The antibody Fv studied here covers a patch of helices and loops, edged by a strand, on a bacterial nucleotidyltransferase family protein.

Target sequence: MRYLFIGKSGAILLGFPDTTQDADLFVEKDAANARALVHALRSLGFRLTGTEAEEIERGKDFVQLRNGPFDLDLVFAPDGIERFEDAWRRRVMVEGFPVCHLDDIIASKEAARRAKDLESLPRLRAFRDYWRSHRREP

Starting design: VH: EVQLQQSGAELVRPGASVKLSCTTSGFTSILAFVHWVKQRPEQGLEWIGRLDPEDGETKYDPKFQGKATITVDTSSNTAYLHLSSLTSEDTAVYYCDGEREFGFFDYWGPGTSVTVSS VL: DIVMTQSPSSLTVTTGEKVTMTCKSSQSLYHEEVKGNVLTWYQQKPGQSPKLLIYWGVLRKSGVPDRFTGSGSGTDFTLSISGVQAEDLAVYYCQNYDPGPFTFGAGTKLELK

Here is the predicted structure of the unmutated complex.
């Protein structure tokens, strides 16, 4: 099963100074992968309706789950990332969890252009710049 | 998952040199920096320096210039700390620590004890 | 260079008590654009490697119990442990994590009666 943490929860896993109670997953759009995901979600305690399970299995672009132990957003086709395979190659492993690279997280928010994305981008860009610029200086 | 492994304890004489190693399977693909940290018995932590495993670039605390040299062998996923002209002040535990891109000092090795005894 | 000053040097307490230790930096550690303080806290239990507890001054590393609280900003930082447990016996170090040099405080040793 292949998936990547993305969005705010992904950034927080990388070390971004914020908090969230939600999770955001970029999921590979593949029938076997989607069936494995449905099985895993049920064993975690999500009570998926037949409709929700069907939507996940067909890879609906965006699925919101609110009937489990935590809030979960599933994204099968995020804006700003052309192919899952490209994001997968750039992934960062954090304590066994696969996370989108910060550049991909930022690119997806830039492409989505929602009000909440535009509000969070300055801090995310500053976080990226901090590690790239300030960490490299003597 | 990053796990750092360090070479075994060293007992050496004053004036000698020692080379300590730090190995991980995820060395060059996951870590932005490898740091070395000194801890003398019953004392605090001192940062020695760091190495970028991608290009071999290093930086040192000035007080370790000439004492410590940090190198990498990317083919074996191993970073090294070379300590020269050993004195009793070099008796310490030496930790390697992996820093992930966008991360902090997260992945501490178990430490290597160096004892300089006359 | 940034000087990190920790106090007290040691504390002796009974389990269940609240403890507070401080860390002061010679310069502000606040990063205005990220809106975070570039300060870390480490726990080192006897015979073990240091372990990251708190980053950005206030955020707990995953797996760190919620009885550990980092607070403060700028130059003055505090680590608090509400309801100290036997497993908390350790030395606690703060560290400036700003672009080098990476300076550690001298540590606060927590002992149990």
């Amino acid at each position: 099963m292949r998936y990547l943490f993305i969005g705010k929860s992904g950034a927080i896993l990388l070390g971004f100074p914020d908090t969230t109670q939600d999770a955001d997953l970029f999921v590979e759009k593949d029938a076997a992968n989607a069936r494995a995901l449905v099985h895993a979600l049920r064993s975690l305690g999500f009570r998926l309706t037949g409709t929700e399970a069907e939507e996940i299995e067909r890879g609906k672009d965006f699925v919101q789950l609110r009937n489990g132990p935590f809030d979960l957003d599933l994204v099968f086709a995020p804006d700003g990332i052309e192919r899952f395979e490209d994001a997968w190659r750039r992934r960062v492993m954090v304590e066994g969890f696969p996370v989108c690279h910060l550049d991909d997280i930022i690119a997806s928010k830039e492409a989505a252009r929602r009000a909440k994305d535009l509000e969070s981008l300055p801090r995310l860009r500053a976080f990226r710049d901090y590690w790239r610029s300030h960490r490299r200086e003597p | 998952e990053v796990q750092l492994q360090q070479s075994g304890a060293e007992l050496v004489r004053p004036g000698a040199s020692v080379k300590l190693s730090c190995t991980t399977s995820g060395f060059t693909s996951i870590l932005a920096f490898v740091h070395w940290v000194k801890q003398r018995p019953e004392q605090g932590l001192e940062w020695i320096g760091r190495l970028d495993p991608e290009d071999g670039e290093t930086k040192y605390d000035p007080k370790f210039q000439g004492k410590a040299t940090i190198t990498v062998d990317t083919s074996s996923n191993t970073a090294y700390l070379h300590l020269s002209s050993l004195t009793s002040e070099d008796t310490a535990v030496y930790y390697c620590d992996g820093e992930r891109e966008f991360g902090f000092f997260d992945y501490w090795g178990p430490g290597t004890s160096v004892t300089v005894s006359s | 260079d940034i000087v990190m000053t920790q106090s007290p040097s040691s504390l002796t307490v009974t389990t269940g008590e609240k403890v507070t230790m401080t860390c002061k930096s010679s310069q502000s550690l606040y990063h205005e654009e990220v809106k975070g303080n570039v300060l870390t806290w480490y726990q080192q239990k006897p015979g073990q490697s240091p372990k990251l507890l708190i980053y950005w001054g206030v955020l707990r590393k995953s797996g760190v119990p919620d009885r550990f609280t980092g607070s403060g900003s700028g130059t003055d930082f505090t680590l608090s442990i509400s309801g100290v447990q036997a497993e908390d016996l350790a030395v606690y170090y703060c560290q400036n994590y700003d672009p080098g040099p990476f300076t550690f405080g001298a540590g606060t040793k927590l002992e149990l009666k």

The structures and every predicted shift in binding come from computation, with no measurement to confirm them. Numbering is sequential along each chain. Binder residues are marked heavy-chain or light-chain, and unmarked residues belong to the target. Each trial alters the parent, the best design so far.

Trial 1. What do heavy-chain R100I and light-chain V38I do?

Result: The variant ranks far lower and cannot be reliably placed on the target. In the parent, the CDR-H3 arginine lies against V94 and the CDR-L1 valine against Y130. Either isoleucine could be responsible.

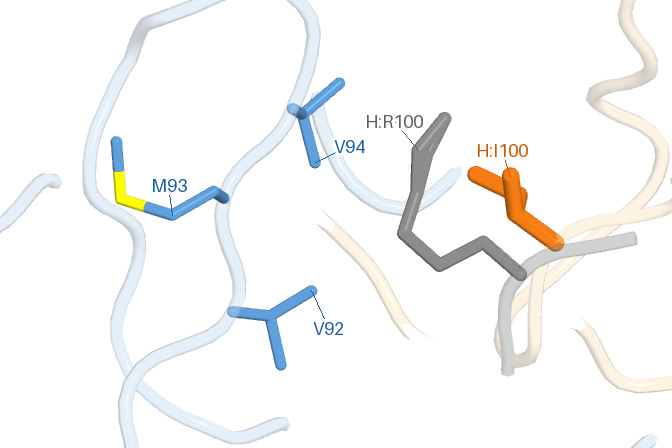
Heavy-chain R100I near V92, M93 and V94, with the old side chain gray, the new orange and target residues blue. In every panel, a dashed line is a polar contact in that particular model; the text counts only contacts that most of the models share.

Trial 2. How does light-chain V38D/Y97H fare?

Result: It is predicted to impair binding severely, and its position is uncertain. Both swaps alter neighbors of Y130: the valine rests on it, while the CDR-L3 tyrosine hydrogen-bonds to it through backbone and touches W131.

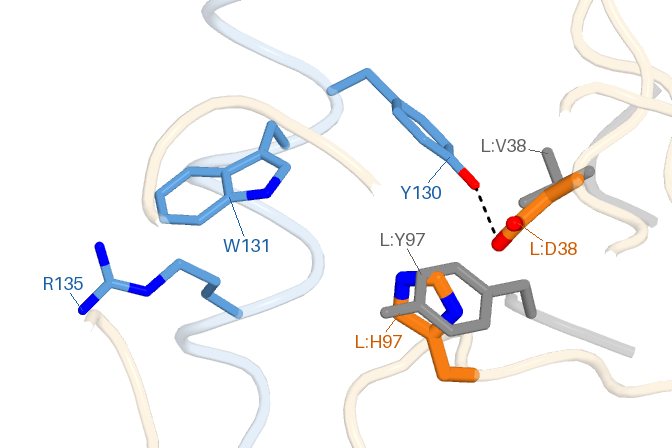
Light-chain V38D/Y97H with Y130, W131 and R135.

Trial 3. What follows from heavy-chain D52P/F104L with light-chain S62Q/F102L?

Result: The set is computed to be highly unfavorable, with no dependable model. Heavy-chain F104 meets W131 in the parent, and light-chain S62 hydrogen-bonds to E95. The other two positions lack steady target contacts.

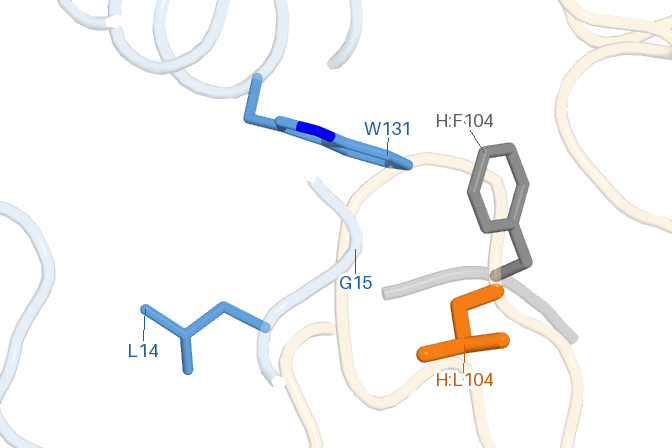
Heavy-chain F104L, overlaid on the parent's pose, near L14, G15 and W131.

Trial 4. What about light-chain E33K/V38D?

Result: This variant ranks higher and becomes the parent. The aspartate keeps the valine's contact with Y130 and adds a hydrogen bond, plausibly suiting a ring that carries a hydroxyl. Light-chain position 33 only grazes R123 and A126, before and after, while light-chain Y97 gains contact with H134. Neither swap is isolated, and the aspartate's poor showing in trial 2 suggests that its partners matter.

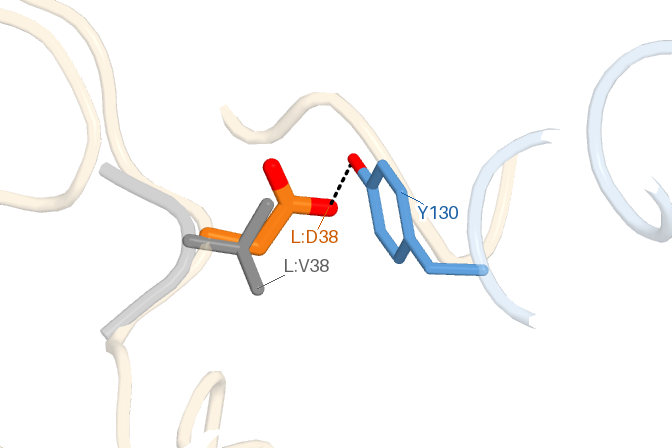
Light-chain V38D beside Y130.

Trial 5. What happens with heavy-chain F33H/E99L/R100W and light-chain Y97N?

Result: They are predicted to destabilize the complex greatly, leaving its arrangement unresolved. In the new parent, heavy-chain R100 hydrogen-bonds to the L13 and L14 backbone, which a rigid tryptophan may be unable to copy. Heavy-chain F33 leans on H134 and R135, light-chain Y97 lies against W131 and H134, and heavy-chain E99 is peripheral.

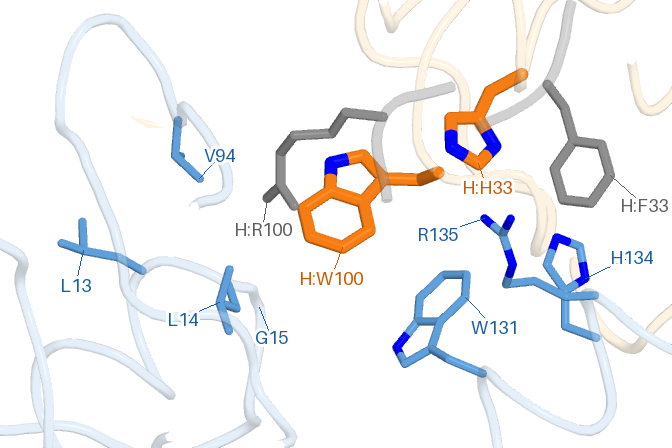
Heavy-chain F33H/R100W, overlaid on the parent's pose, near L13, L14, H134 and R135.

Trial 6. Where does heavy-chain F33Y/F102L with light-chain W56Y/Y97F rank?

Result: It ranks far lower, with no trustworthy placement. Four aromatic contacts change together. Among them, heavy-chain F102 nestles against L14, H101, L102 and W131, while light-chain W56 in CDR-L2 spans P17, F127 and Y130 and hydrogen-bonds to the G15 backbone. Smaller replacements may cover these surfaces less well.

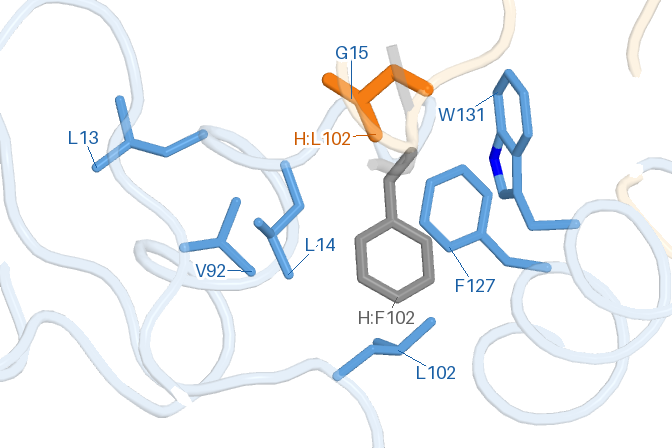
Heavy-chain F102L, overlaid on the parent's pose, near L14, L102 and W131.

Trial 7. How do heavy-chain F33L and light-chain D38Y/Y55F/L59A fare?

Result: The combination is predicted to be very damaging, and no clear complex emerges. It replaces the aspartate bonded to Y130 and trims side chains touching H134, R135, G15 and P17, so no single cause stands out.

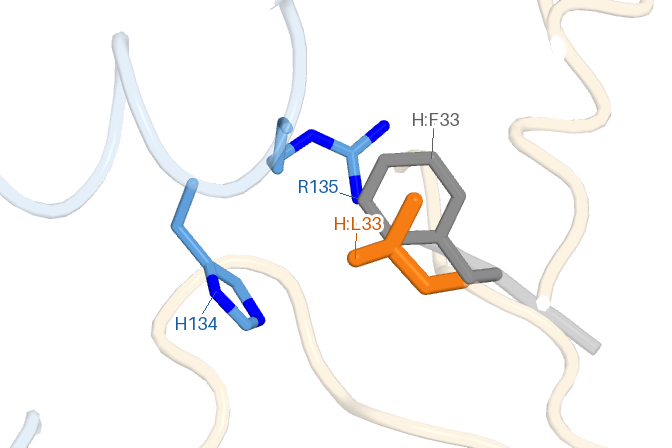
Heavy-chain F33L beside H134 and R135.

Trial 8. What comes of heavy-chain L31E/E101K/F102Y with light-chain K33E?

Result: These swaps are computed to be strongly unfavorable, and the pose is unreliable. Lysine replaces a glutamate hydrogen-bonded to H101, and the neighboring ring gains a hydroxyl in largely nonpolar surroundings. The two new glutamates occupy positions with little or no target contact.

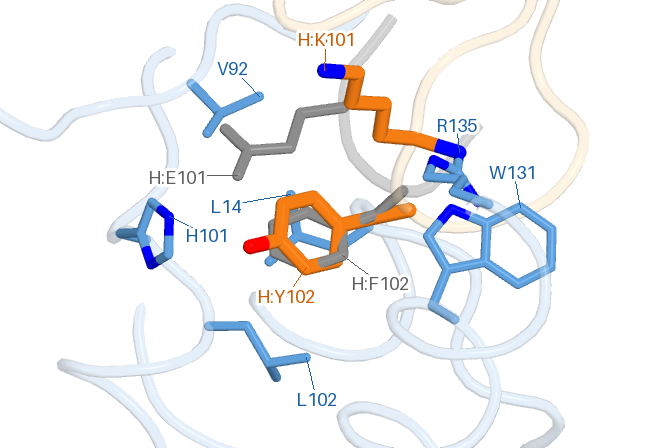
Heavy-chain E101K/F102Y near L14, H101, L102 and W131.

Trial 9. What is the effect of heavy-chain A32S and light-chain E32K?

Result: The pair is predicted to be tolerated, ranking about level, so the parent stays. The CDR-H1 serine hydrogen-bonds to R135, which alanine only brushed, while light-chain position 32 still has no steady contact. An added hydrogen bond need not lift a design.

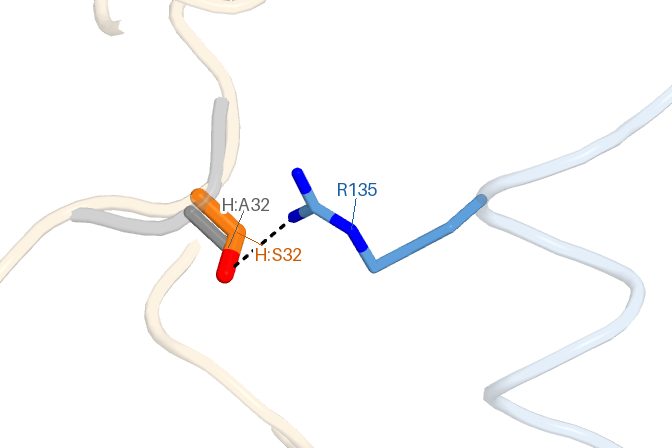
Heavy-chain A32S beside R135.

Trial 10. How does light-chain L59D/S62T compare?

Result: It is predicted to impair binding sharply and cannot be placed with confidence. A charged aspartate is probably a poor substitute for leucine against nonpolar P17, and threonine's extra methyl might disturb the serine's bond to E95.

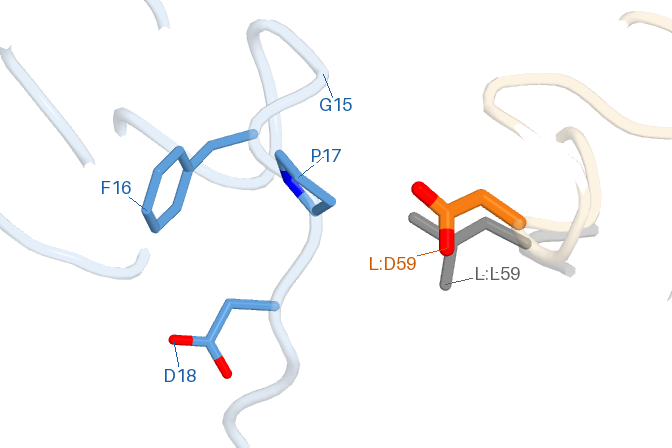
Light-chain L59D, overlaid on the parent's pose, near P17 and D18.

Trial 11. What does heavy-chain F33Y/R50L/D52N/R100F do?

Result: The variant ranks lower. Leucine loses the CDR-H2 arginine's hydrogen bonds to H134, and phenylalanine loses the CDR-H3 arginine's bonds to L13 and L14, merely skimming M93 and R135. Asparagine gives up a faint R135 contact. These losses seem to outweigh the tyrosine's new bond to the R135 backbone and a salt bridge from heavy-chain E99 to R135.

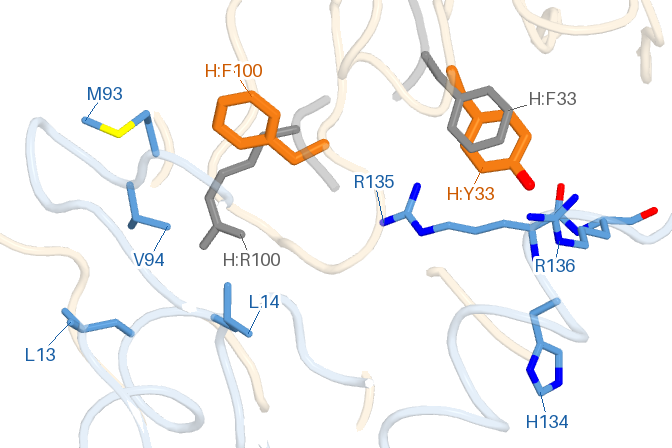
Heavy-chain F33Y/R100F near L13, L14, H134 and R135.

Trial 12. What about heavy-chain R100F with light-chain S62T?

Result: Together they are predicted to destabilize the complex heavily, with no credible pose. Phenylalanine lacks the arginine's side-chain donors for the L13 and L14 backbone, but the swap beside E95 could also contribute.

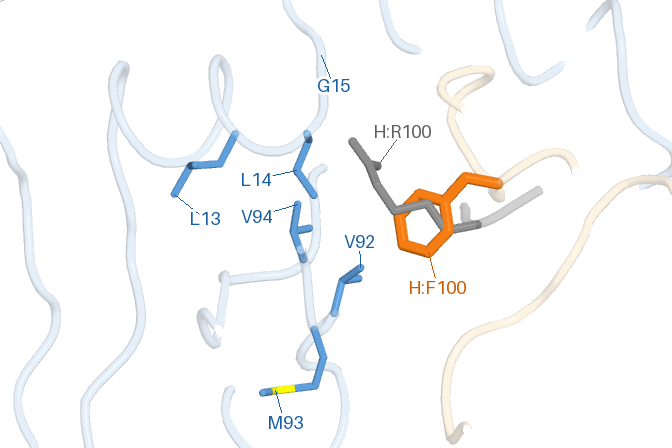
Heavy-chain R100F near L13, L14 and V94.

Trial 13. How do heavy-chain R100K and light-chain H31F/S62G/Y97F fare?

Result: The design ranks far lower. Lysine keeps the positive charge yet loses the bonds to L13 and L14, hinting that arginine's broad, multi-donor tip matters. Glycine drops the E95 bond. Light-chain F31 still touches Y130, while light-chain F97 trades W131 and H134 for a backbone-mediated bond to Y130. Elsewhere, light-chain D98 leaves Y130 and heavy-chain D52 gains a salt bridge to R136.

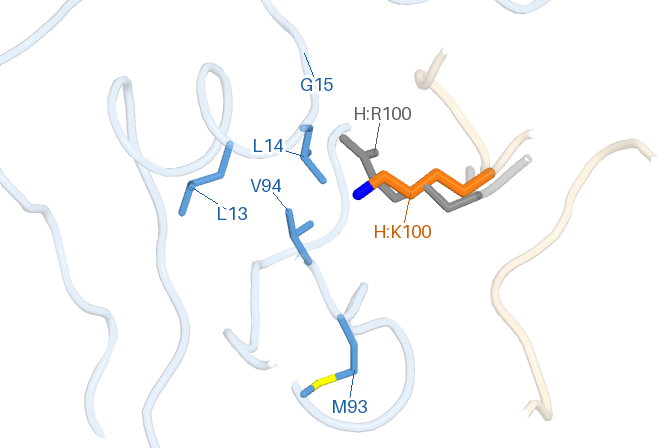
Heavy-chain R100K near L13, L14, M93 and V94.

Trial 14. What follows from heavy-chain F33W/E101R/F102S with light-chain Y97F?

Result: The swaps are predicted to be severely damaging, and the binding geometry is uncertain. Serine is probably too small to replace the ring against L14, L102 and W131, though partners of H101 and H134 change too.

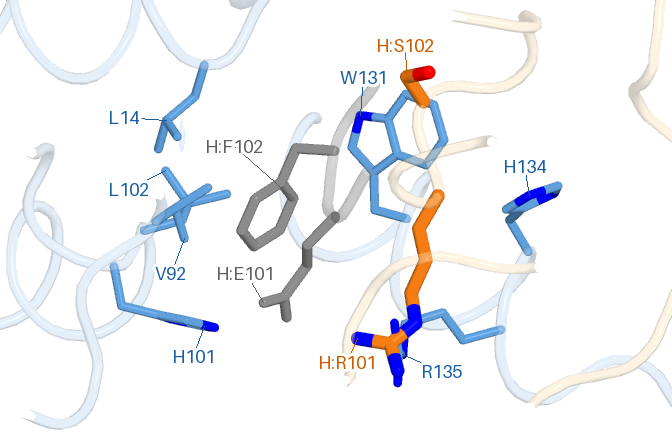
Heavy-chain E101R/F102S, overlaid on the parent's pose, near L14, H101 and W131.

Trial 15. What happens with heavy-chain E101K/F102Y/G103V and light-chain V34I?

Result: This set is predicted to improve binding and becomes the parent. In CDR-H3, valine reaches L14 and V94, where glycine only grazed W131. Tyrosine keeps H101 and W131 but trades L14 and L102 for V92, and lysine gives up the H101 bond. Heavy-chain R100 moves its bonding to the M93 backbone, while heavy-chain R50 loses its bond to the H134 backbone. The light-chain isoleucine adds Y130 to its predecessor's contacts.

Since heavy-chain E101K/F102Y also appears in the low-ranking trial 8, the added nonpolar bulk of valine and isoleucine is a plausible, unproven source of the gain.

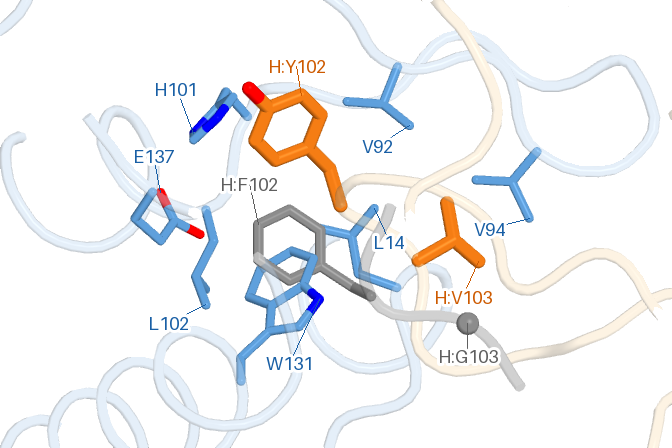
Heavy-chain F102Y/G103V near L14, V92, V94, H101 and W131.

Trial 16. What do heavy-chain F104R and light-chain W56L do?

Result: They are computed to be deeply unfavorable, without a reliable model. Both of the parent's rings lie against F127 and Y130, and heavy-chain F104 also bonds backbone to backbone with L14. A charged arginine and a smaller leucine probably fit this aromatic cluster poorly.

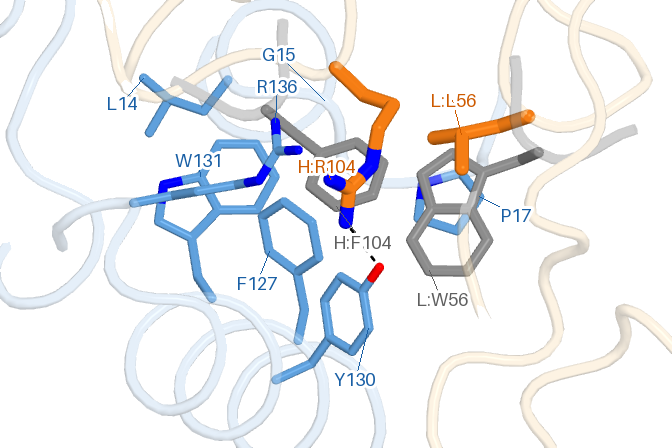
Heavy-chain F104R and light-chain W56L near G15, P17, F127 and Y130.

Trial 17. How does heavy-chain D55W/F104H with light-chain I34M/Y97N compare?

Result: It ranks far lower. Histidine keeps the L14 backbone bond but loses F127, methionine loses Y130, and asparagine only brushes Y130 and H134, where tyrosine rested on H134. The tryptophan, like the aspartate before it, scarcely reaches the target. Thinner contact along the helix may explain the drop.

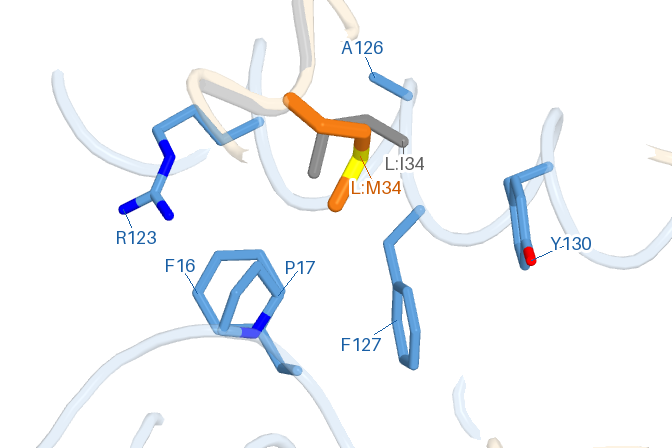
Light-chain I34M near P17, A126, F127 and Y130.

The best design is the trial 15 variant, carrying heavy-chain E101K/F102Y/G103V and light-chain E33K/V34I/V38D. It ranks far higher than the start, and its predicted interface is moderately confident.

Final design: VH: EVQLQQSGAELVRPGASVKLSCTTSGFTSILAFVHWVKQRPEQGLEWIGRLDPEDGETKYDPKFQGKATITVDTSSNTAYLHLSSLTSEDTAVYYCDGERKYVFFDYWGPGTSVTVSS VL: DIVMTQSPSSLTVTTGEKVTMTCKSSQSLYHEKIKGNDLTWYQQKPGQSPKLLIYWGVLRKSGVPDRFTGSGSGTDFTLSISGVQAEDLAVYYCQNYDPGPFTFGAGTKLELK

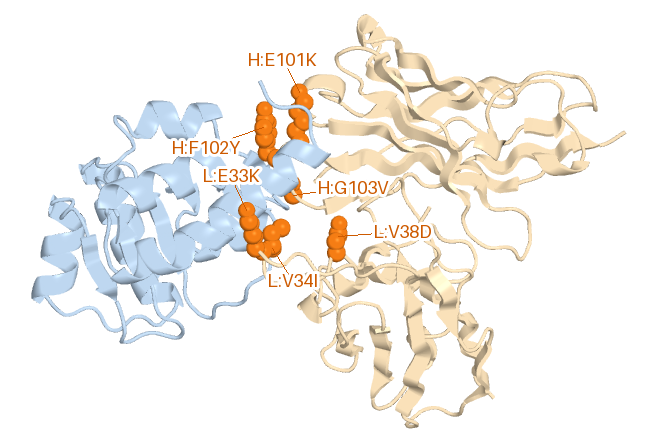
The final complex, with the target pale blue, the binder pale orange and side chains changed from the start as orange spheres.

The predictions favor close aromatic and aliphatic coverage of the G15 and P17 loop and of F127, Y130 and W131. That means rings at heavy-chain 102 and 104, tryptophan at light-chain 56, leucine at light-chain 59, and branched nonpolar side chains at light-chain 34 and heavy-chain 103, the latter against L14 and V94. Heavy-chain F33 and light-chain Y97 cover H134.

Around this core, they favor specific polar partners: arginine at heavy-chain 100 for exposed target backbone, aspartate at light-chain 38 for Y130, light-chain K61 and S62 for E95, and heavy-chain E99 and D52 for R135 and R136. They argue against shrinking the central rings or making them charged, and against replacing heavy-chain R100 or light-chain S62 or Y97. Because every trial combines swaps, these preferences remain inferences about individual positions.